# Fitting a nanobody to a DUF480 protein

How can a binder cover greasy side chains without stranding the charges and backbone groups beside them, which give up water when buried? That is the problem at this site on a DUF480 domain-containing protein from Enterobacteriaceae, where helices bearing both hydrophobic and charged residues adjoin a loop.

Target sequence: MNQRSLTPLEARVLAVLVEKESTVPDSYPLSANALTAGCNQKTARDPVMDVSEAEVLAAVEELKALH

Starting nanobody: QVQLQESGGGLVQAGGSLRLSCAASGNTLLISYMGWYRQAPGKERELVASITRSGRTEYADSVKGRFTISRDNAKNTVYLQMNSLKPEDTAVYYCAALIYNPGTTPPLSESDFDYWGQGTQVTVSS

In silico complex, binder last:
């Protein structure tokens, strides 16, 4: 399987997971809805994104497939 | 796509200590939980301890106060410090890792863990 650079959404997903794991431990694992909301957060995000839950979950699956 | 390698098992006298290590390699980006299960001869595999990436821990009642799980996220390695060992702690100890899955909820079950090590034998003699 080919190794490659992360897409912007994949990078955002990882950043949100790391952030929320350290700040909201009682709600871990982060739900699909909460992860999507974190990716689309209007503050502390550059760029601001507006992605669907389906796109976020697809990015999670791509991250799982990396070597 | 994740490989888990246990080390640190062995033979120890009752009252002694051992430290187990489990190093994760491969695609570790989405590992969220790591933990230790054990299986004694003739018994079902049981959770010993688990830890999240943020450091939140859970222990089986039978090991509380004696065992400590810890995690070095930079090394993708989990440790199990086992003190005051008893003969009933004799088992094969397996490292396990859970990949982030938005459908998984606590309490975790054995079937939630995606990757397993080959196991390391711990034998506590009286």
């Amino acid at each position: 399987m080919n190794q490659r650079s992360l897409t912007p959404l994949e990078a955002r997903v990882l950043a949100v997971l790391v952030e929320k794991e350290s700040t909201v431990p009682d709600s871990y694992p982060l739900s699909a809805n909460a992860l999507t909301a974190g990716c689309n957060q209007k503050t502390a995000r550059d760029p601001v994104m507006d992605v669907s839950e389906a796109e976020v979950l697809a990015a999670v699956e791509e991250l799982k497939a990396l070597h | 796509q994740v490989q888990l390698q246990e080390s640190g098992g062995g033979l120890v006298q009752a009252g002694g200590s051992l430290r187990l290590s489990c190093a994760a390699s491969g695609n570790t980006l989405l590992i969220s939980y790591m933990g230790w299960y054990r299986q004694a001869p003739g018994k079902e595999r049981e959770l010993v301890a688990s830890i999240t990436r943020s450091g939140r821990t859970e222990y089986a009642d039978s090991v509380k106060g004696r065992f400590t799980i810890s995690r070095d996220n930079a090394k993708n390695t989990v440790y199990l410090q086992m003190n005051s060992l008893k003969p009933e702690d004799t088992a094969v100890y397996y490292c396990a890792a859970l990949i982030y899955n938005p459908g998984t909820t606590p309490p975790l079950s054995e079937s939630d863990f995606d990757y397993w090590g080959q196991g390391t034998q711990v034998t506590v003699s009286s």

All structures, and all gains or losses in binding, are computed estimates rather than measurements. Residues are numbered sequentially along each chain, not by an antibody scheme.

The nanobody starts with its binding loops, CDR1, CDR2 and CDR3, all touching the target. Each variant is made from, and compared with, the best design so far, called the working design.

## Leu30 to Ile, Tyr33 to Val, Thr104 to Pro

Problem: What happens when binder Leu30 changes to Ile, Tyr33 to Val and Thr104 to Pro?

Solution: The combination is predicted to weaken binding. In CDR1, Leu30 rests against target Leu14, Leu63 and Lys64, and Tyr33 against target Tyr28 and Pro29; Thr104 in CDR3 only grazes that proline. The variant cannot be placed reliably, so no single substitution can be blamed.

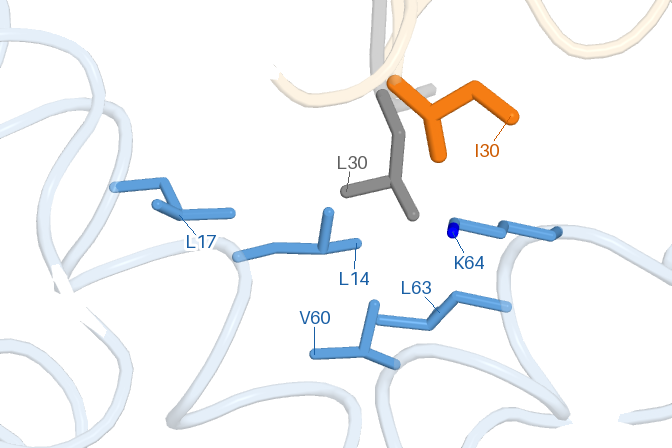
Leu30 to Ile is overlaid on the earlier pose near target Leu14, Leu63 and Lys64, with the old side chain gray, the new one orange and target residues blue. Each close-up shows one of several predicted models, with close polar atoms joined by dashes; the text goes by what most predictions agree on, which may be fewer bonds.

## Asn27 to Glu

Problem: How does changing binder Asn27 to Glu in CDR1 fare?

Solution: It is predicted to be damaging. Asn27 hydrogen-bonds to the backbone of target Leu63, Lys64 and Leu66. Glutamate cannot donate such bonds, a possible explanation, although the variant's pose is uncertain.

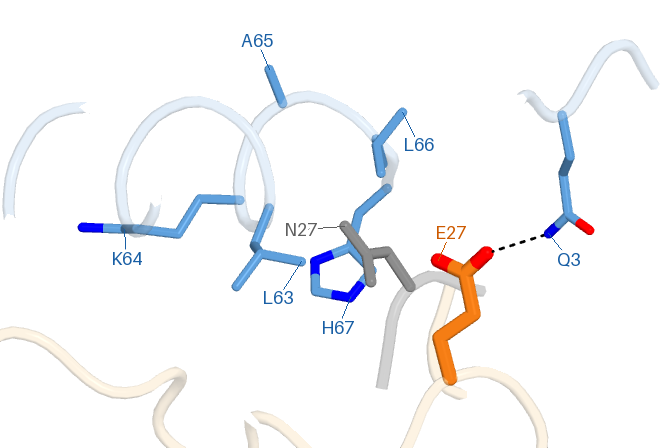
Asn27 to Glu is shown near target Leu63, Lys64, Leu66 and His67.

## Ser32 to Asn, Tyr33 to Asp, Arg53 to Ser

Problem: What follows from changing binder Ser32 to Asn, Tyr33 to Asp and Arg53 to Ser?

Solution: Binding is predicted to weaken. Ser32 and Tyr33 lie against target Tyr28, while Arg53 in CDR2 forms a salt bridge with target Glu21. No dependable pose emerges, but removing a positive charge and adding a negative one may suit this neighbourhood poorly.

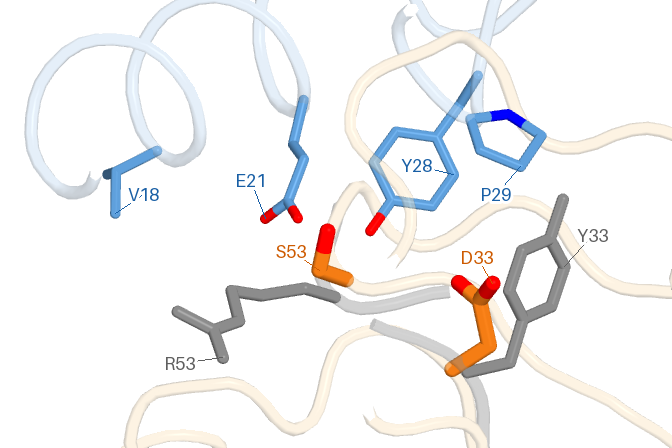
Tyr33 to Asp and Arg53 to Ser are overlaid on the earlier pose beside target Glu21, Tyr28 and Pro29.

## Leu29 to Phe

Problem: Does changing binder Leu29 to Phe suit CDR1?

Solution: This substitution is predicted to weaken binding. Leu29 touches Leu14 on a target helix. Phenylalanine is also hydrophobic but larger and flatter, and without a trustworthy pose the cause stays open. The starting nanobody remains the working design.

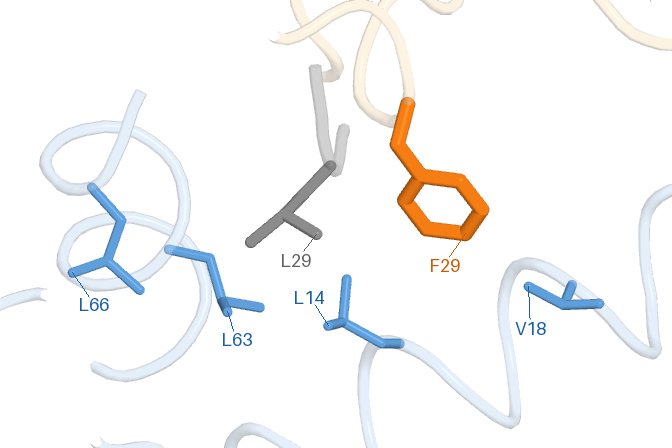
Leu29 to Phe appears beside target Leu14, Val18, Leu63 and Leu66.

## Leu29 to Phe, Leu30 to Trp, Pro106 to Tyr

Problem: What if binder Leu29 to Phe comes with Leu30 to Trp and Pro106 to Tyr?

Solution: Together they are predicted to strengthen binding, and this variant becomes the working design. Phe29 keeps target Leu14 and adds Val18. Trp30 meets target Leu17, Leu63 and Lys64, while Tyr106 in CDR3 largely gives up proline's contact with target Pro29.

Elsewhere, binder Ser32 gains target Pro29, binder Arg53 gains target Tyr28, and binder Ser54 bonds to the backbone of target Pro25. Binder Asn27 loses its hydrogen bonds to the target backbone. Fuller coverage of the hydrophobic helices may outweigh that loss, though this variant alone cannot apportion credit.

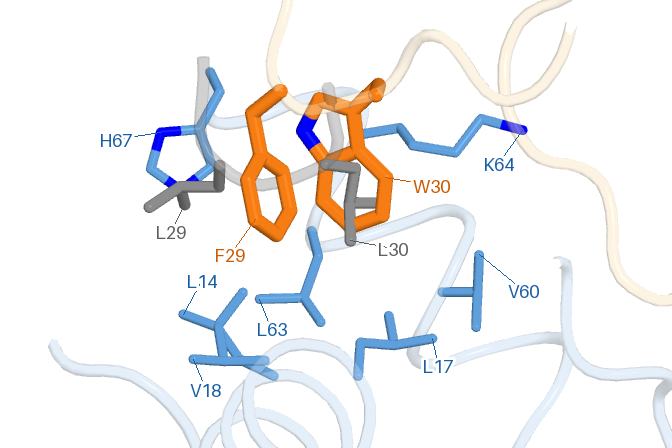
Leu30 to Trp and Leu29 to Phe are shown with target Leu14, Leu17, Val18, Leu63 and Lys64.

## Phe29 to His, Tyr33 to Arg, Arg53 to Tyr

Problem: How does the binder respond to Phe29 to His, Tyr33 to Arg and Arg53 to Tyr?

Solution: The set is predicted to be severely damaging. It replaces the rings touching target Leu14, Val18 and Pro29 with more polar groups and removes the charge paired with target Glu21. Any of these could matter, as the variant has no reliable placement.

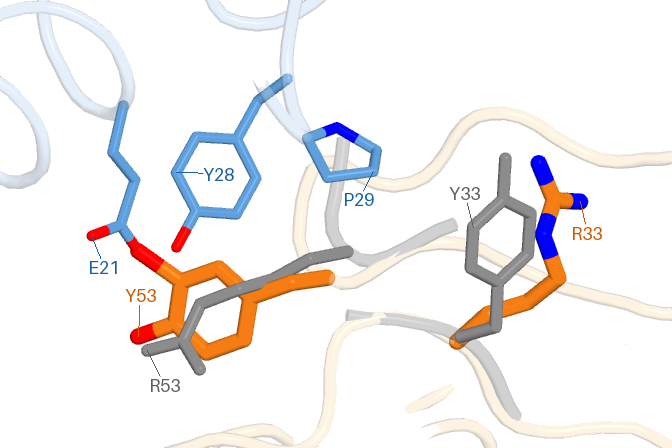
Arg53 to Tyr and Tyr33 to Arg appear near target Glu21, Tyr28 and Pro29.

## Gly103 to Ser

Problem: What does changing binder Gly103 to Ser do in CDR3?

Solution: It is predicted to be advantageous and joins the working design. Glycine has no steady target contact, and serine only brushes target Leu57, so contacts do not explain the gain. Serine might restrict the loop's flexibility.

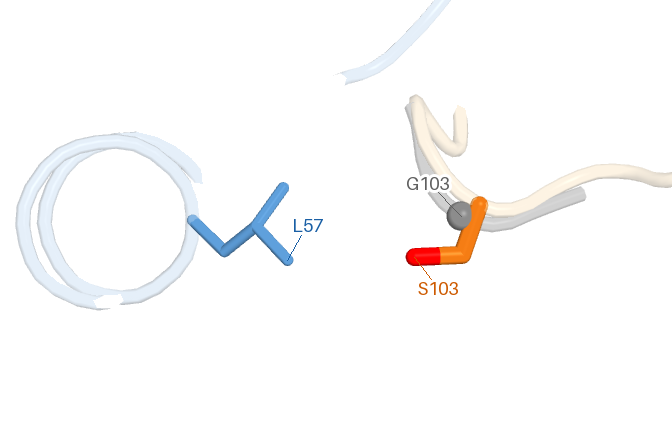
Gly103 to Ser is shown beside target Leu57.

## Arg53 to His

Problem: How does binder Arg53 to His affect the interface?

Solution: Weaker binding is predicted. Histidine touches and hydrogen-bonds to target Glu21, but loses arginine's salt bridge and its contact with target Tyr28. A shorter, mostly neutral side chain apparently does only part of the job.

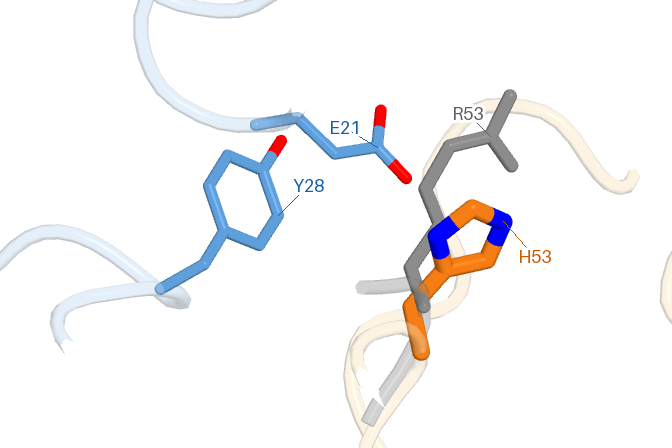
Arg53 to His appears with target Glu21 and Tyr28.

## Ile99 to Phe

Problem: Does changing binder Ile99 to Phe suit CDR3?

Solution: The substitution is predicted to be damaging. Both side chains merely skim target Lys64. The ring adds no evident packing, and the contacts leave the decline unexplained.

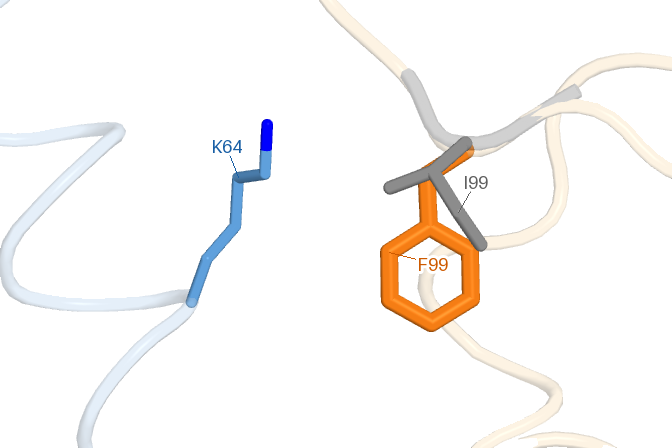
Ile99 to Phe is drawn next to target Lys64.

## Trp30 to Leu

Problem: What happens when binder Trp30 returns to Leu?

Solution: The reversal is predicted to weaken binding greatly. In the working design, Trp30 spans target Leu14, Leu17, Leu63 and Lys64; with leucine, no convincing pose remains. Phe29 paired with Leu30 also fares poorly in the earlier variant, suggesting that the binder's phenylalanine depends on the broad tryptophan ring beside it.

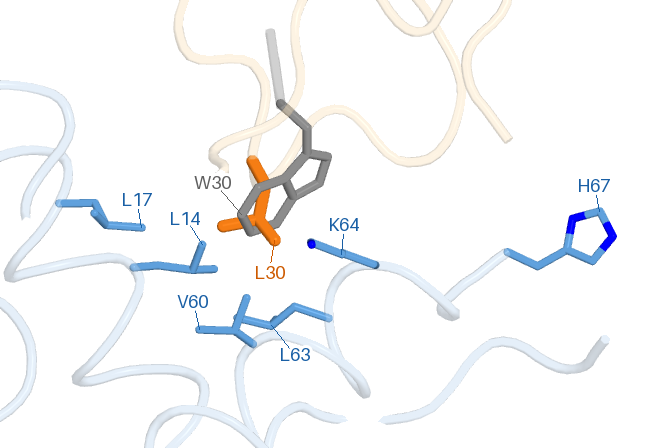
Trp30 to Leu is shown among target Leu14, Leu17, Leu63 and Lys64.

## Arg53 to Phe

Problem: What is the effect of changing binder Arg53 to Phe?

Solution: It is predicted to be very damaging. Arginine pairs with target Glu21 and leans on Tyr28, whereas this variant cannot be positioned with confidence. Phenylalanine offers neither arginine's charge nor histidine's hydrogen bond, which may explain the larger loss.

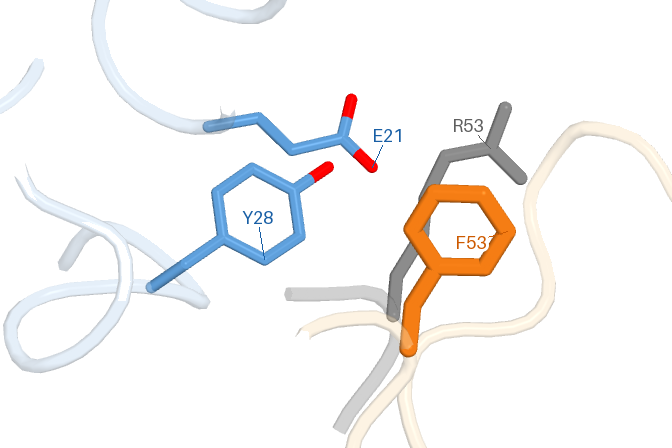
Arg53 to Phe appears beside target Glu21 and Tyr28.

## Arg56 to His

Problem: How does binder Arg56 to His fare in CDR2?

Solution: This change is predicted to weaken binding. Arg56 lies against target Asp26 and hydrogen-bonds to the backbone of target Asp26 and Tyr28. Histidine scarcely reaches Asp26, probably because it is too short, and binder Thr52 loses contact with target Pro29.

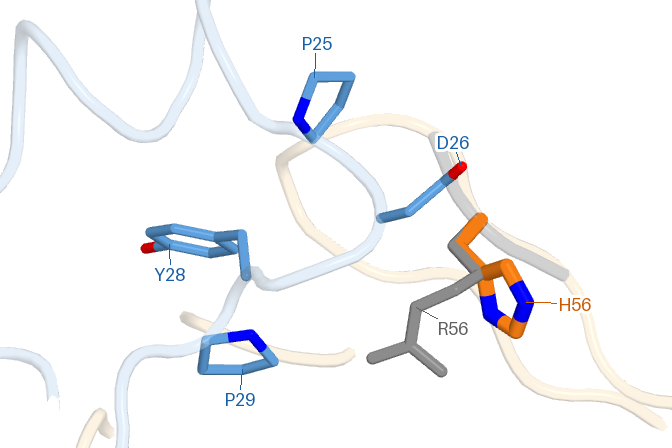
Arg56 to His is shown near target Pro25, Asp26, Tyr28 and Pro29.

## Arg56 to Tyr

Problem: What about changing binder Arg56 to Tyr?

Solution: Tyrosine is also predicted to be damaging. It makes no lasting target contact, so the bonds to the backbone of target Asp26 and Tyr28 disappear. Both substitutions suggest that this position needs a long, flexible hydrogen-bond donor.

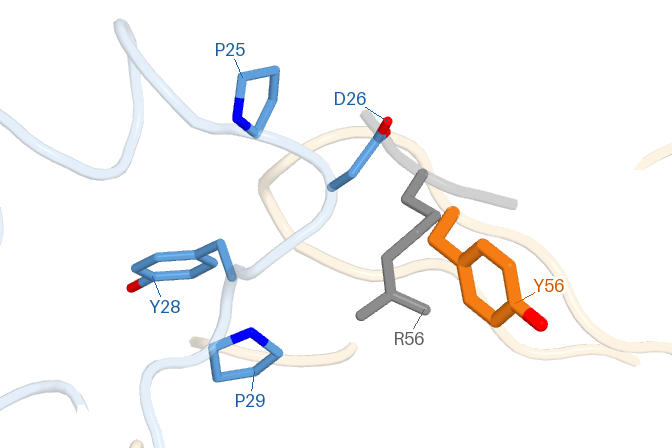
Arg56 to Tyr is drawn with target Pro25, Asp26, Tyr28 and Pro29.

## Trp30 to Phe, Tyr33 to Val, Ser54 to Gly

Problem: What results from changing binder Trp30 to Phe, Tyr33 to Val and Ser54 to Gly?

Solution: Binding is predicted to weaken sharply. Phe30 retains target Leu63 and Lys64 but loses Leu14 and Leu17. Val33 hardly meets target Pro29, and Gly54 loses the hydrogen bond to target Pro25 and most contact with Pro25 and Tyr28. Every side chain shrinks, so thinner packing is a likely cause, with each substitution's share unknown.

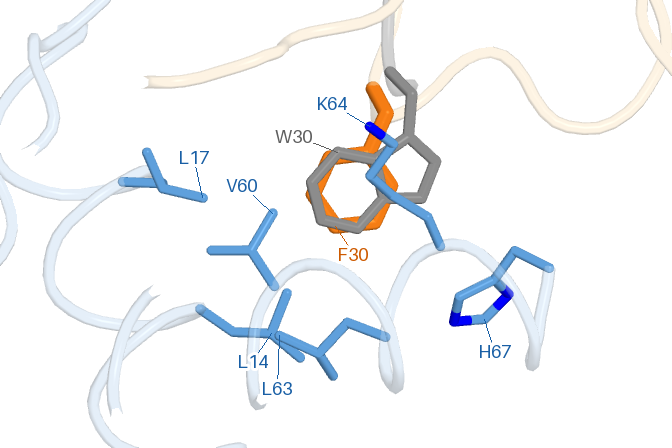
Trp30 to Phe appears among target Leu14, Leu17, Leu63 and Lys64.

## Thr52 to Arg, Arg53 to Asn, Ser54 to Ala

Problem: How does binder CDR2 respond to Thr52 to Arg, Arg53 to Asn and Ser54 to Ala?

Solution: The combination is predicted to be damaging. Arg52 trades threonine's packing on target Pro29 for glancing contacts. Asn53 hydrogen-bonds to target Glu21 without a salt bridge, and Ala54 touches target Pro25 without serine's hydrogen bond. Binder Arg56 also loses its bond to target Tyr28. An arginine next door apparently cannot stand in for Arg53 here.

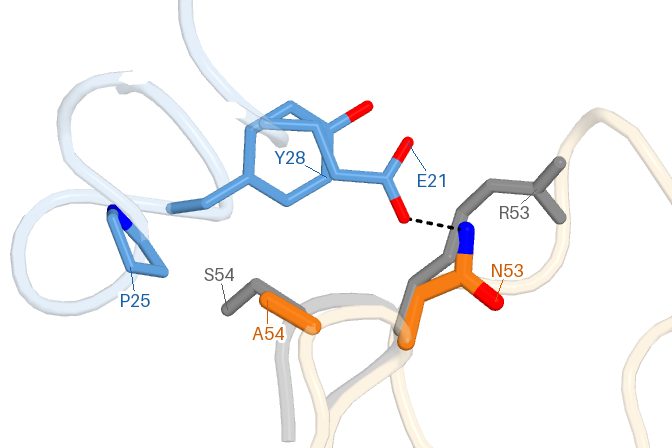
Ser54 to Ala and Arg53 to Asn are shown with target Glu21, Pro25 and Tyr28.

## Ser32 to Tyr

Problem: What does changing binder Ser32 to Tyr do in CDR1?

Solution: It is predicted to weaken binding. Tyrosine keeps serine's contact with target Pro29 and adds packing and a hydrogen bond with target Tyr28. However, binder Thr52 loses target Pro29, and binder Ser54 loses both its bond to target Pro25 and its contact with Tyr28. The bulky ring seems to gain at CDR2's expense.

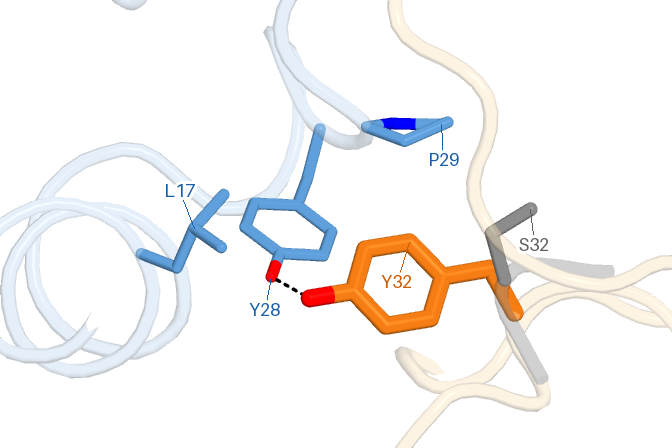
Ser32 to Tyr appears near target Leu17, Tyr28 and Pro29.

## Tyr100 to Trp

Problem: How does binder Tyr100 to Trp fare in CDR3?

Solution: The substitution is predicted to be highly damaging. Tyr100 nestles against target Leu17, Pro29 and Val60 and hydrogen-bonds to the backbone of target Leu30, while its own backbone bonds to target Lys64. Tryptophan gives no credible pose, perhaps because it is wider and lacks the hydroxyl.

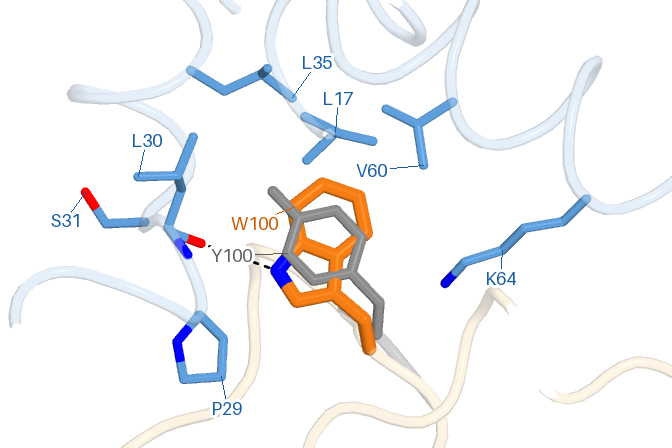
Tyr100 to Trp is shown among target Leu17, Pro29, Leu30, Val60 and Lys64.

## Ser54 to Pro

Problem: Does changing binder Ser54 to Pro suit CDR2?

Solution: Proline is predicted to strengthen binding and is kept. It gives up the hydrogen bond to target Pro25, but still rests on target Pro25 and Tyr28 and adds Glu21. Binder Ser32 gains target Tyr28, and binder Thr52 shifts from target Pro29 to Tyr28. Closer packing and a stiffer loop may repay the lost bond.

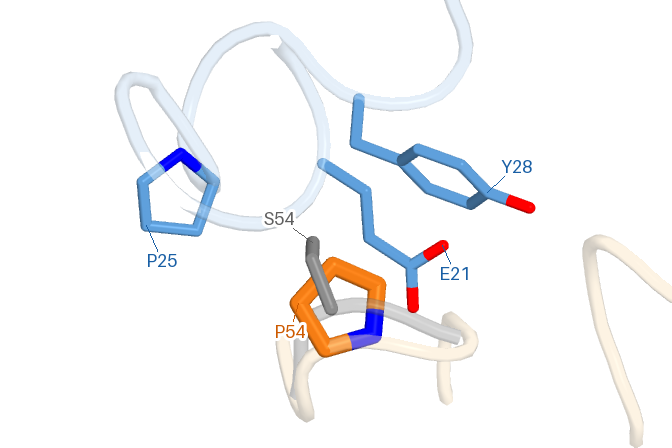
Ser54 to Pro appears beside target Glu21, Pro25 and Tyr28.

## The resulting design

The best design overall carries Leu29 to Phe, Leu30 to Trp, Ser54 to Pro, Gly103 to Ser and Pro106 to Tyr. It is predicted to bind far better than the starting nanobody, with moderate confidence in the modelled interface.

Final sequence: QVQLQESGGGLVQAGGSLRLSCAASGNTFWISYMGWYRQAPGKERELVASITRPGRTEYADSVKGRFTISRDNAKNTVYLQMNSLKPEDTAVYYCAALIYNPSTTYPLSESDFDYWGQGTQVTVSS

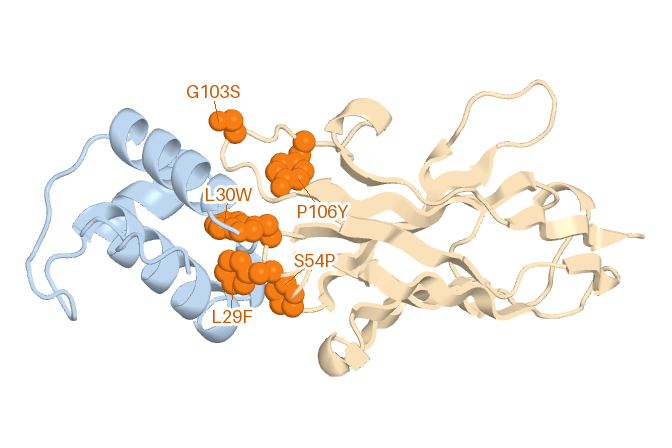
The whole final complex shows the target in pale blue and the binder in pale orange, with side chains that differ from the start as orange spheres.

## What this target wants from a binder

On the target's hydrophobic helices, the predictions favor broad aromatic side chains, with binder Trp30 accompanying Phe29. In CDR3, they favor Tyr100, which combines packing with a hydrogen bond to the target backbone. Binder Pro102 also contacts target Ala32, Leu57 and Val60, although no variant tests it. Serine is preferred to glycine at binder position 103, while Tyr106 has no separately demonstrated benefit.

Along the polar edge, the predictions favor long, positive side chains: binder Arg53 for target Glu21, and binder Arg56 for the backbone of target Asp26 and Tyr28. Nearby, they favor a compact proline at binder position 54 and a small serine at 32. Binder Tyr33 covers target Pro29, but is only ever replaced alongside other substitutions.

The predictions argue against shrinking binder Trp30, putting rings in place of either arginine, placing glutamate at position 27, or enlarging Ser32, Ile99 or Tyr100.